The target was 3-phenylpropionate/cinnamic acid dioxygenase subunit beta: MKELIVNQEKRVSPELHYEISQFLYYEIALLDEWRFRDWLELLSEDLSYTMRTIVNAQTRDRRKSIQPPTTWLFNDNKFQLERRIARLETGMAWAEEPPSRTRHLLTNLVITETDLPDQFHVQSNYLLYRSQKERDEVFYVGKRLDCVRRNPKTDSWLICKREITLDQAVLTFHNLSVLF

The starting nanobody, numbered sequentially along its chain, was: EVQLVESGGGLVQPGGSLRLSCAASGFTFSLYGLSWVRQAPGKGLEWIGRIYSDGDTDYNPSLKSLVTISRDNSKNTLYLQMNSLRAEDTATYYCARRGPGVIYSSPSDISGLGYWGQGTTVTVSS

Modelled complex:
């Protein structure tokens, strides 16, 4: 398993921290506003978007680390994410029902330099509220490990990697209809 | 703090050439595109062009034949080369960078430029 956190990583300047934070807050606002096509434009063409299931296992030994799950809730490139959005949009049009209402809360951002001058690591915590009809509410809690790359054509950012860790066991859910 | 300092202005005769410089500090220069904007006496701001962080450029079509923008990331310096100058090119010339809260702006849209130099004055006169 490749370690995403470098012990000697240098934090970005306060101004750059603000810029990347504002970009990520804009990005999640697009999702909460159902602006999925605008959201896709923030993704690099070489995007890797991953989320694994967490296996509910009893830990018998305090020294034992939890092994990563072997199944994926997401393991997508940009094209596959576009296809998920297309299916969401089809359901919205035919069902005459709104999509799930969501609220993404993103906090505890740690933004650090990489060996590439135009790329940065972002570690964050998320809380994602989802409501569909009055009976279905759920919260998702965990962390994201993102890589963002400067977009030289806009002087803004692209998301080129997102690894999502869910702190909850999702044994009763087979499909996630939300994006993190 | 972000600082942009223009230099190289002065008096030049019609038909002459001049190169302006913009020294940048307080930010990672190689991550940002930069713009040149001018203001003739008594007139509004006129966008000249933008150079992107990768070195690509966009120019105001009316000025494209007269100007060249370049950058030297090792010196944190932006340049504006102007040729075949005329009296109407008399102006204060500014370099500028987008503000930190701006997610996207088109190259000719100067409303998102949040950091400006003090300007350098070019006078074209015989």
């Amino acid at each position: 398993m490749k370690e995403l956190i470098v012990n000697q990583e240098k934090r970005v300047s306060p101004e750059l921290h603000y810029e990347i934070s504002q970009f990520l807050y804009y990005e999640i606002a697009l999702l909460d506003e159902w602006r999925f096509r605008d959201w896709l434009e923030l993704l690099s063409e070489d995007l890797s978007y991953t989320m694994r299931t967490i296996v509910n296992a009893q830990t018998r030994d305090r020294r034992k680390s939890i092994q990563p799950p072997t199944t994926w809730l997401f393991n997508d490139n940009k094209f596959q994410l576009e296809r998920r959005i297309a299916r969401l949009e089809t359901g919205m049009a035919w069902a005459e029902e709104p999509p799930s209402r969501t609220r993404h809360l993103l906090t505890n951002l740690v933004i650090t330099e990489t060996d590439l001058p135009d790329q940065f690591h972002v570690q964050s915590n998320y809380l994602l509220y989802r409501s569909q009809k009055e009976r279905d509410e759920v919260f998702y809690v965990g962390k994201r490990l993102d890589c963002v790359r400067r977009n030289p054509k806009t002087d803004s950012w692209l998301i080129c990697k997102r690894e999502i860790t869910l702190d909850q066991a999702v044994l009763t859910f087979h499909n996630l209809s939300v994006l993190f | 703090e972000v600082q942009l300092v223009e230099s190289g202005g002065g008096l030049v005769q019609p038909g002459g050439s001049l190169r302006l410089s913009c020294a940048a500090s307080g930010f990672t220069f190689s991550l940002y595109g930069l713009s040149w904007v001018r203001q003739a006496p008594g007139k509004g701001l006129e966008w000249i062009g933008r150079i992107y962080s990768d070195g690509d450029t966009d120019y105001n079509p009316s000025l494209k034949s007269l100007v060249t923008i370049s950058r030297d990331n090792s010196k944190n310096t932006l340049y504006l080369q102007m040729n075949s100058l005329r009296a109407e090119d008399t102006a204060t010339y500014y370099c500028a960078r987008r503000g930190p809260g701006v997610i996207y702006s088109s190259p000719s849209d100067i409303s998102g430029l949040g950091y400006w130099g003090q300007g350098t004055t070019v006078t074209v006169s015989s």

Every structure and outcome here was computed, and none was confirmed by experiment.

The first step, R97->H + I103->H, made the binder far less likely to bind, by the model. In its CDR3, R97 had formed a salt bridge with target E15, while I103 had rested against target Q22 and Y26 and made a backbone hydrogen bond to S156. The variant could not be placed reliably, and neither edit could be blamed alone.

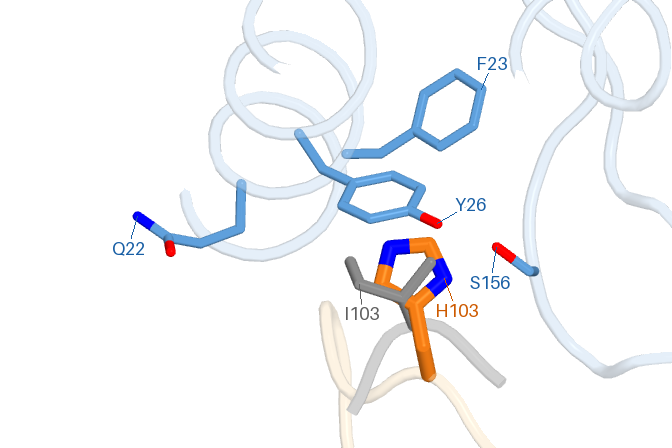
I103->H is overlaid on the earlier pose near target Q22, Y26 and S156, with the old side chain gray, the new one orange and target residues blue. The close-ups each come from a single predicted structure, whose polar contacts are dashed; a bond that most other predictions lack is treated as absent in the text.

Y104->H, also in CDR3, was predicted to be neutral, so the starting design remained the incumbent. Neither ring kept a consistent contact with the target, which probably explains why the exchange mattered little.

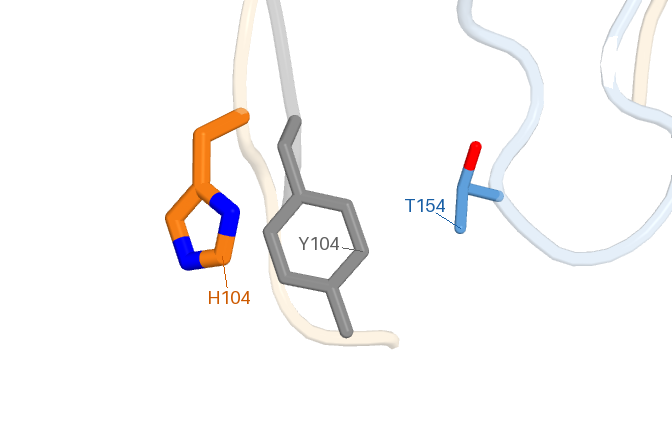
Y104->H is shown beside target T154.

In CDR1, Y32->L brought a large predicted loss. The tyrosine had hydrogen-bonded to target E19 and lain against both E19 and R150; with leucine, no dependable binding mode emerged. A flat ring may fit against these charged side chains better than a branched aliphatic group.

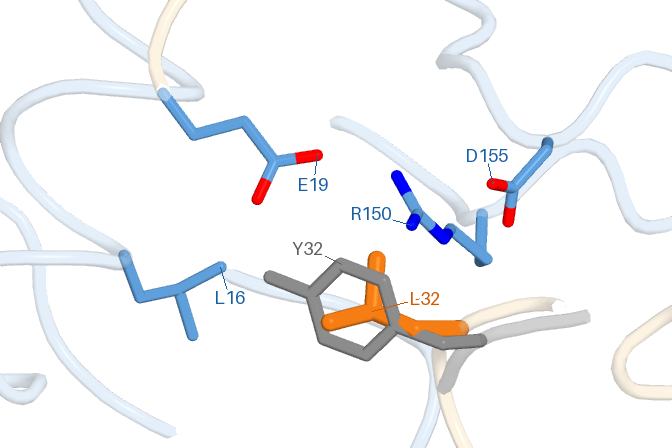
Y32->L is shown with target L16, E19, R150 and D155.

G33->K + R97->N ranked far worse and left the binder's position uncertain. The backbone of G33, in CDR1, had hydrogen-bonded to target D155, and a long side chain might crowd that approach. Asparagine, meanwhile, lacked the charge that had paired R97 with target E15. Either edit could have been responsible.

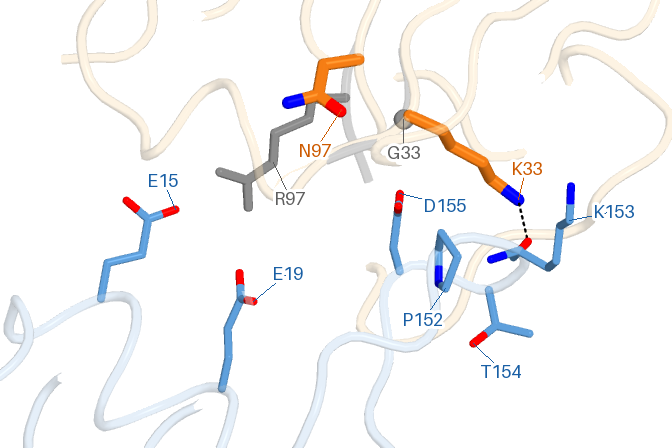
G33->K + R97->N is shown with target E15, E19 and P152 through D155.

Y32->R gave a poorer predicted binder. The arginine formed a salt bridge with target E19 but sat near the similarly charged target R150. Binder R98 switched its salt bridge from target E19 to D155, and binder L31 lost touch with target D118. The new ion pair apparently did not repay the missing ring and nearby repulsion.

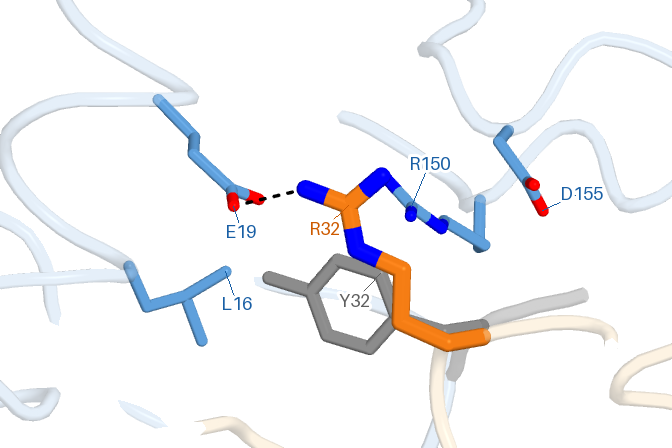
Y32->R is shown among target E19, R150 and D155.

Y104->I was predicted to be beneficial, and this design became the incumbent. Where tyrosine had found no lasting partner, isoleucine settled against target T154, and their backbones shared a hydrogen bond. Binder I103 also reached T154. Closer pairing with this target loop seemingly outweighed the contacts given up between binder Y32 and target E19, and between binder P100 and target Y18.

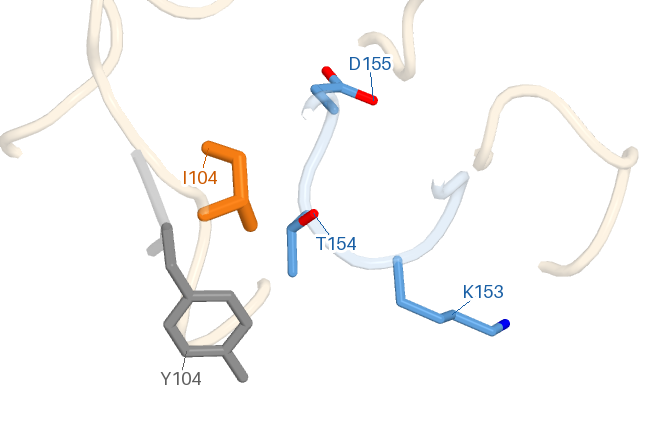
Y104->I is shown near target K153, T154 and D155, with the earlier binder overlaid on the new pose.

G26->R + R98->Y ranked about the same and was not kept. Binder position 26, in CDR1, only grazed target E15 with either residue. In CDR3, tyrosine gave up R98's salt bridge to target E19 and its hydrogen bond to the D155 backbone, but also removed a positive charge near target R150. Binder I104 gained contact with D155, so these effects may have cancelled.

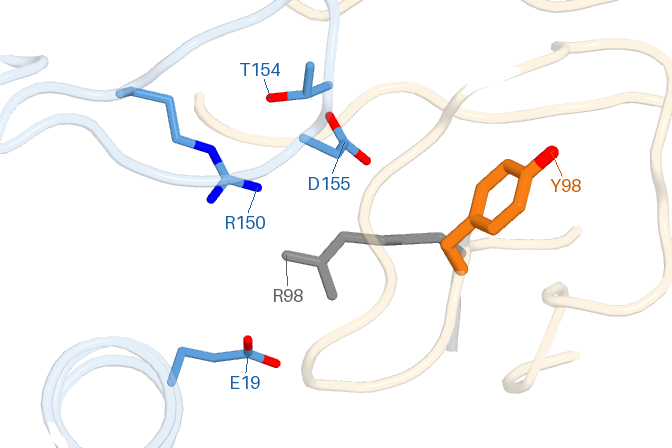
R98->Y is shown with target E19, R150, T154 and D155.

L31->G was predicted to be strongly deleterious. This CDR1 leucine had nestled against target L16, F120 and R150, with its backbone hydrogen-bonded to R150. Glycine left no convincing complex, plausibly because it removed the hydrophobic contact and loosened the loop.

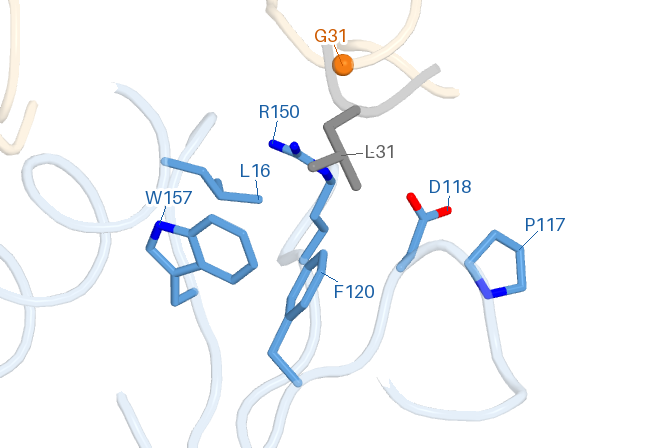
L31->G is shown with target L16, F120, R150 and W157.

In CDR2, D54->I produced a predicted loss. Both side chains touched target P152, but the interface shifted elsewhere. Binder I103 and I104 lost their hold on target T154, while binder Y32 and P100 returned to target E19 and Y18. Reversing the trade made by Y104->I may have been the cost.

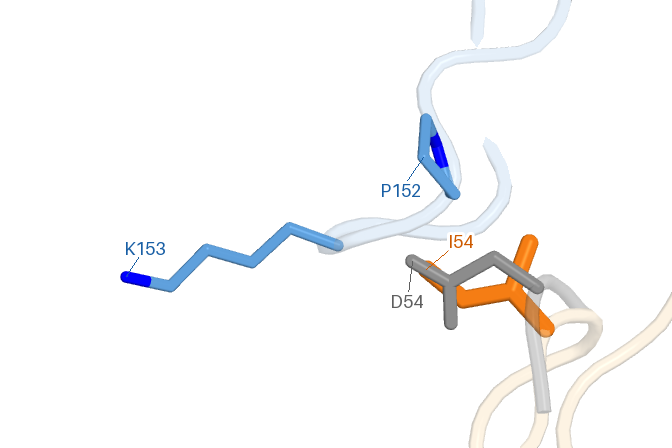
D54->I is shown beside target P152 and K153.

With L31->S + G33->L, the design was much less likely to bind, by the model, and had no reliable placement. Serine offered little to the hydrophobic patch around target L16 and F120, and leucine added bulk where the glycine backbone had met target D155. This step could not separate the two effects.

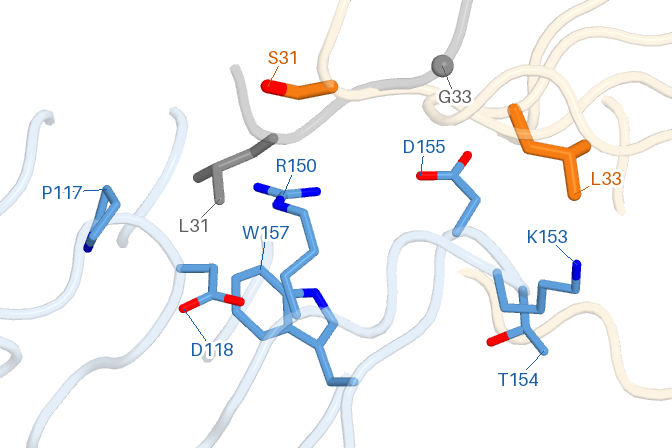
L31->S + G33->L is shown with target P117, R150, D155 and W157.

D54->E ranked far worse. Aspartate had lain against target P152, whereas the glutamate variant could not be positioned with confidence. The charge was unchanged and the side chain only one methylene longer. Space may be tight there, but the contacts did not explain so large an effect.

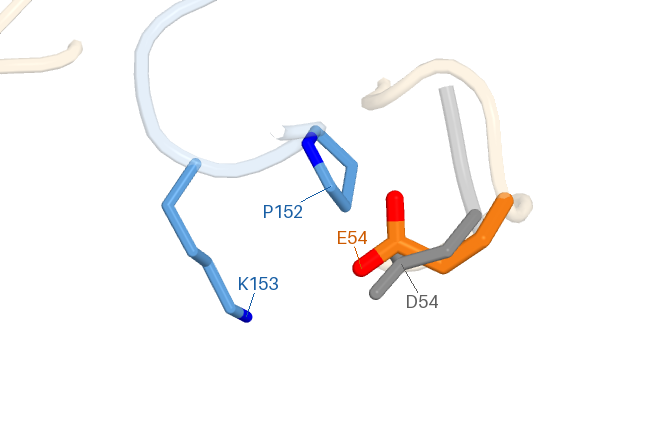
D54->E is shown near target P152 and K153.

S30->R + Y32->F gave a better predicted binder, and both CDR1 edits were carried forward. Serine had lacked a stable partner, while arginine hydrogen-bonded to the backbone of target P117. Y32 by then only brushed the target, whereas phenylalanine sat against target E19; binder F27 also met target E15. The hydroxyl appeared dispensable, although the gain could not be assigned to either edit alone.

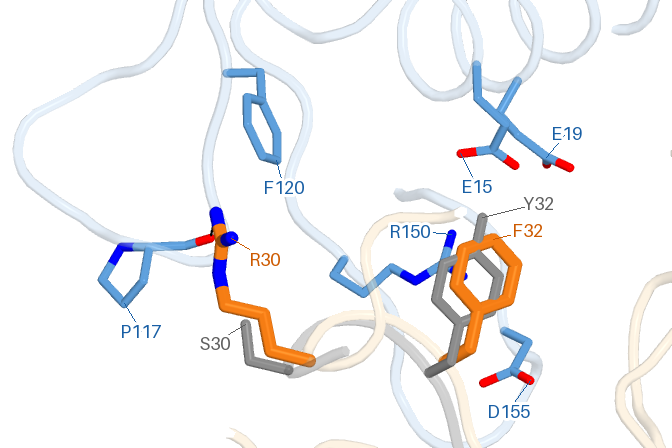
S30->R + Y32->F is shown with target E15, E19, P117 and R150.

L31->I ranked worse than the new incumbent. Isoleucine kept leucine's contacts with target L16, F120 and R150 and added W157. Salt bridges also appeared from binder R30 to target E113 and from binder R98 to target D155, while F32 replaced F27 against target E15. The contacts did not explain the loss, though branching next to the backbone may have strained the fit.

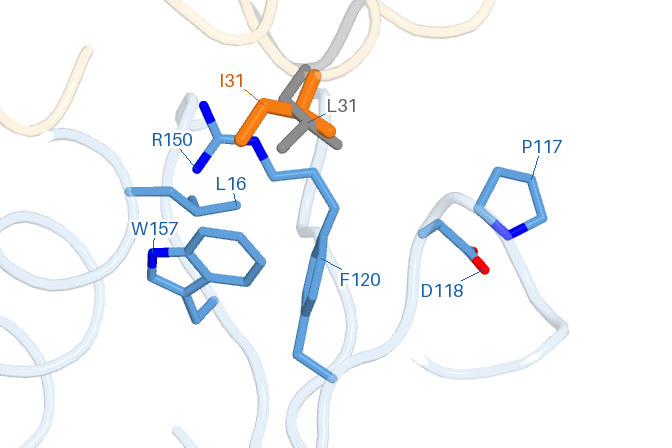
L31->I is shown among target L16, F120, R150 and W157.

A large predicted loss followed T28->I in CDR1. Threonine had lightly touched target S13, E15 and L16, and isoleucine skimmed only L16. Despite some new contacts elsewhere, binder F27 left target E15, binder I103 left target T154, and I104's backbone hydrogen bond to T154 disappeared. This peripheral residue may therefore influence how the whole binder sits.

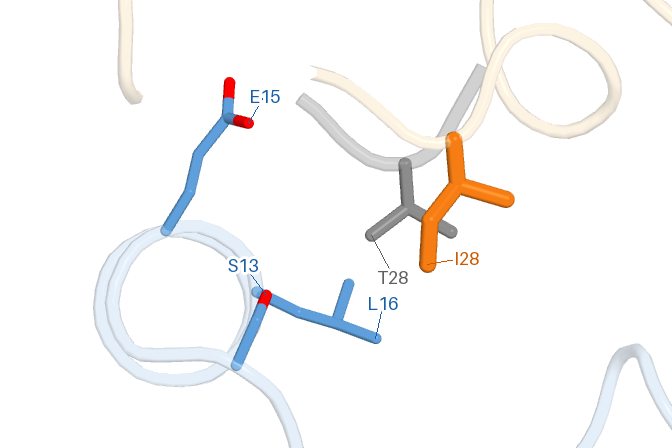
T28->I is shown with target S13, E15 and L16.

F32->E was predicted to be deleterious. Glutamate traded the ring's contact with target E19 for a salt bridge to R150, but came close to the negatively charged target D155. Binder R97 lost a salt bridge to E19, and binder I104 lost its backbone bond to target T154. As with arginine here, a charge seemed to meet repulsion as well as attraction.

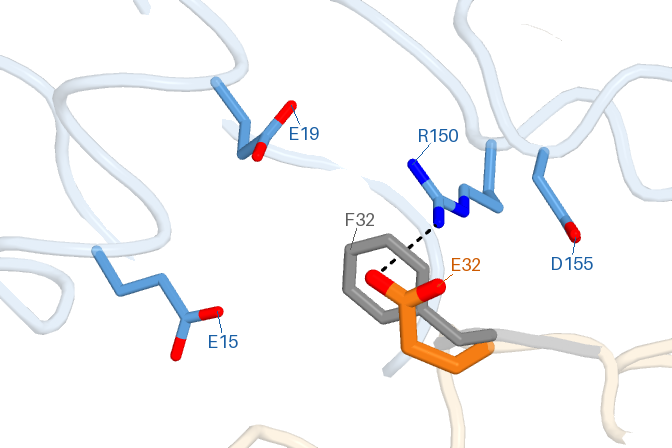
F32->E is shown with target E15, E19, R150 and D155.

R30->K made the design less likely to bind, by the model. Lysine kept the charge but lost the hydrogen bond to the target P117 backbone and found no regular replacement. This suggested that arginine's reach and hydrogen-bonding geometry mattered more than charge alone.

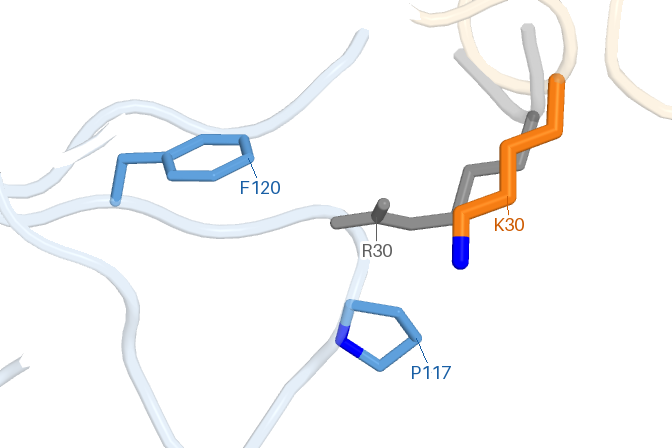
R30->K is shown beside target P117 and F120.

Y52->D, in CDR2, brought a predicted gain and was kept. Tyrosine had simply leaned on target K153, whereas aspartate formed a salt bridge with it and touched P152. Binder R30 also settled against target P117, binder R98 paired with target D155, and binder P100 regained target Y18. Complementing the lysine's charge was the likeliest cause.

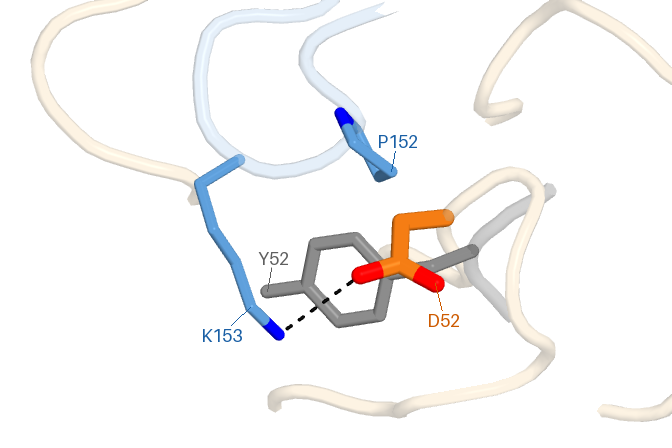
Y52->D is shown with target P152 and K153.

The best design overall carried S30->R + Y32->F + Y52->D + Y104->I. It ranked far better than the start and had a confidently predicted interface. Its sequence was: EVQLVESGGGLVQPGGSLRLSCAASGFTFRLFGLSWVRQAPGKGLEWIGRIDSDGDTDYNPSLKSLVTISRDNSKNTLYLQMNSLRAEDTATYYCARRGPGVIISSPSDISGLGYWGQGTTVTVSS

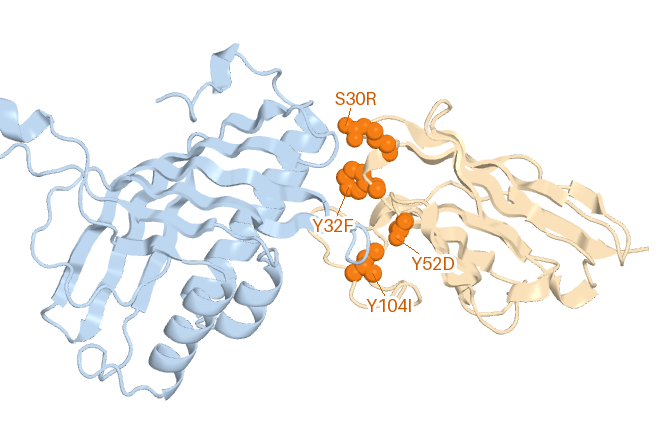
The final complex is shown with the target pale blue, the binder pale orange and the side chains that differ from the start as orange spheres.

In CDR1, the predictions favored leucine at 31 against target L16 and F120, an uncharged aromatic ring at 32 beside target E19 and R150, and arginine at 30 reaching the target P117 backbone. They also favored threonine over isoleucine at 28. Glycine at 33 held target D155 through its backbone, although it was never edited alone.

Along the target loop from P152 to T154, the predictions favored aspartates at binder positions 52 and 54 and isoleucine at 104. Binder D56 and R50 added salt bridges to target K153 and D155, respectively. In CDR3, the best design retained R97 against target E15 and E19, and I103 against target Y26, though their separate contributions were not established; binder R98 appeared more replaceable.

The predictions argued against shrinking binder position 31, putting a charge or leucine at 32, enlarging 54, or disturbing the backbone pairing with target T154. Even conservative edits called for caution, since L31->I, R30->K and D54->E all gave poorer predicted binders.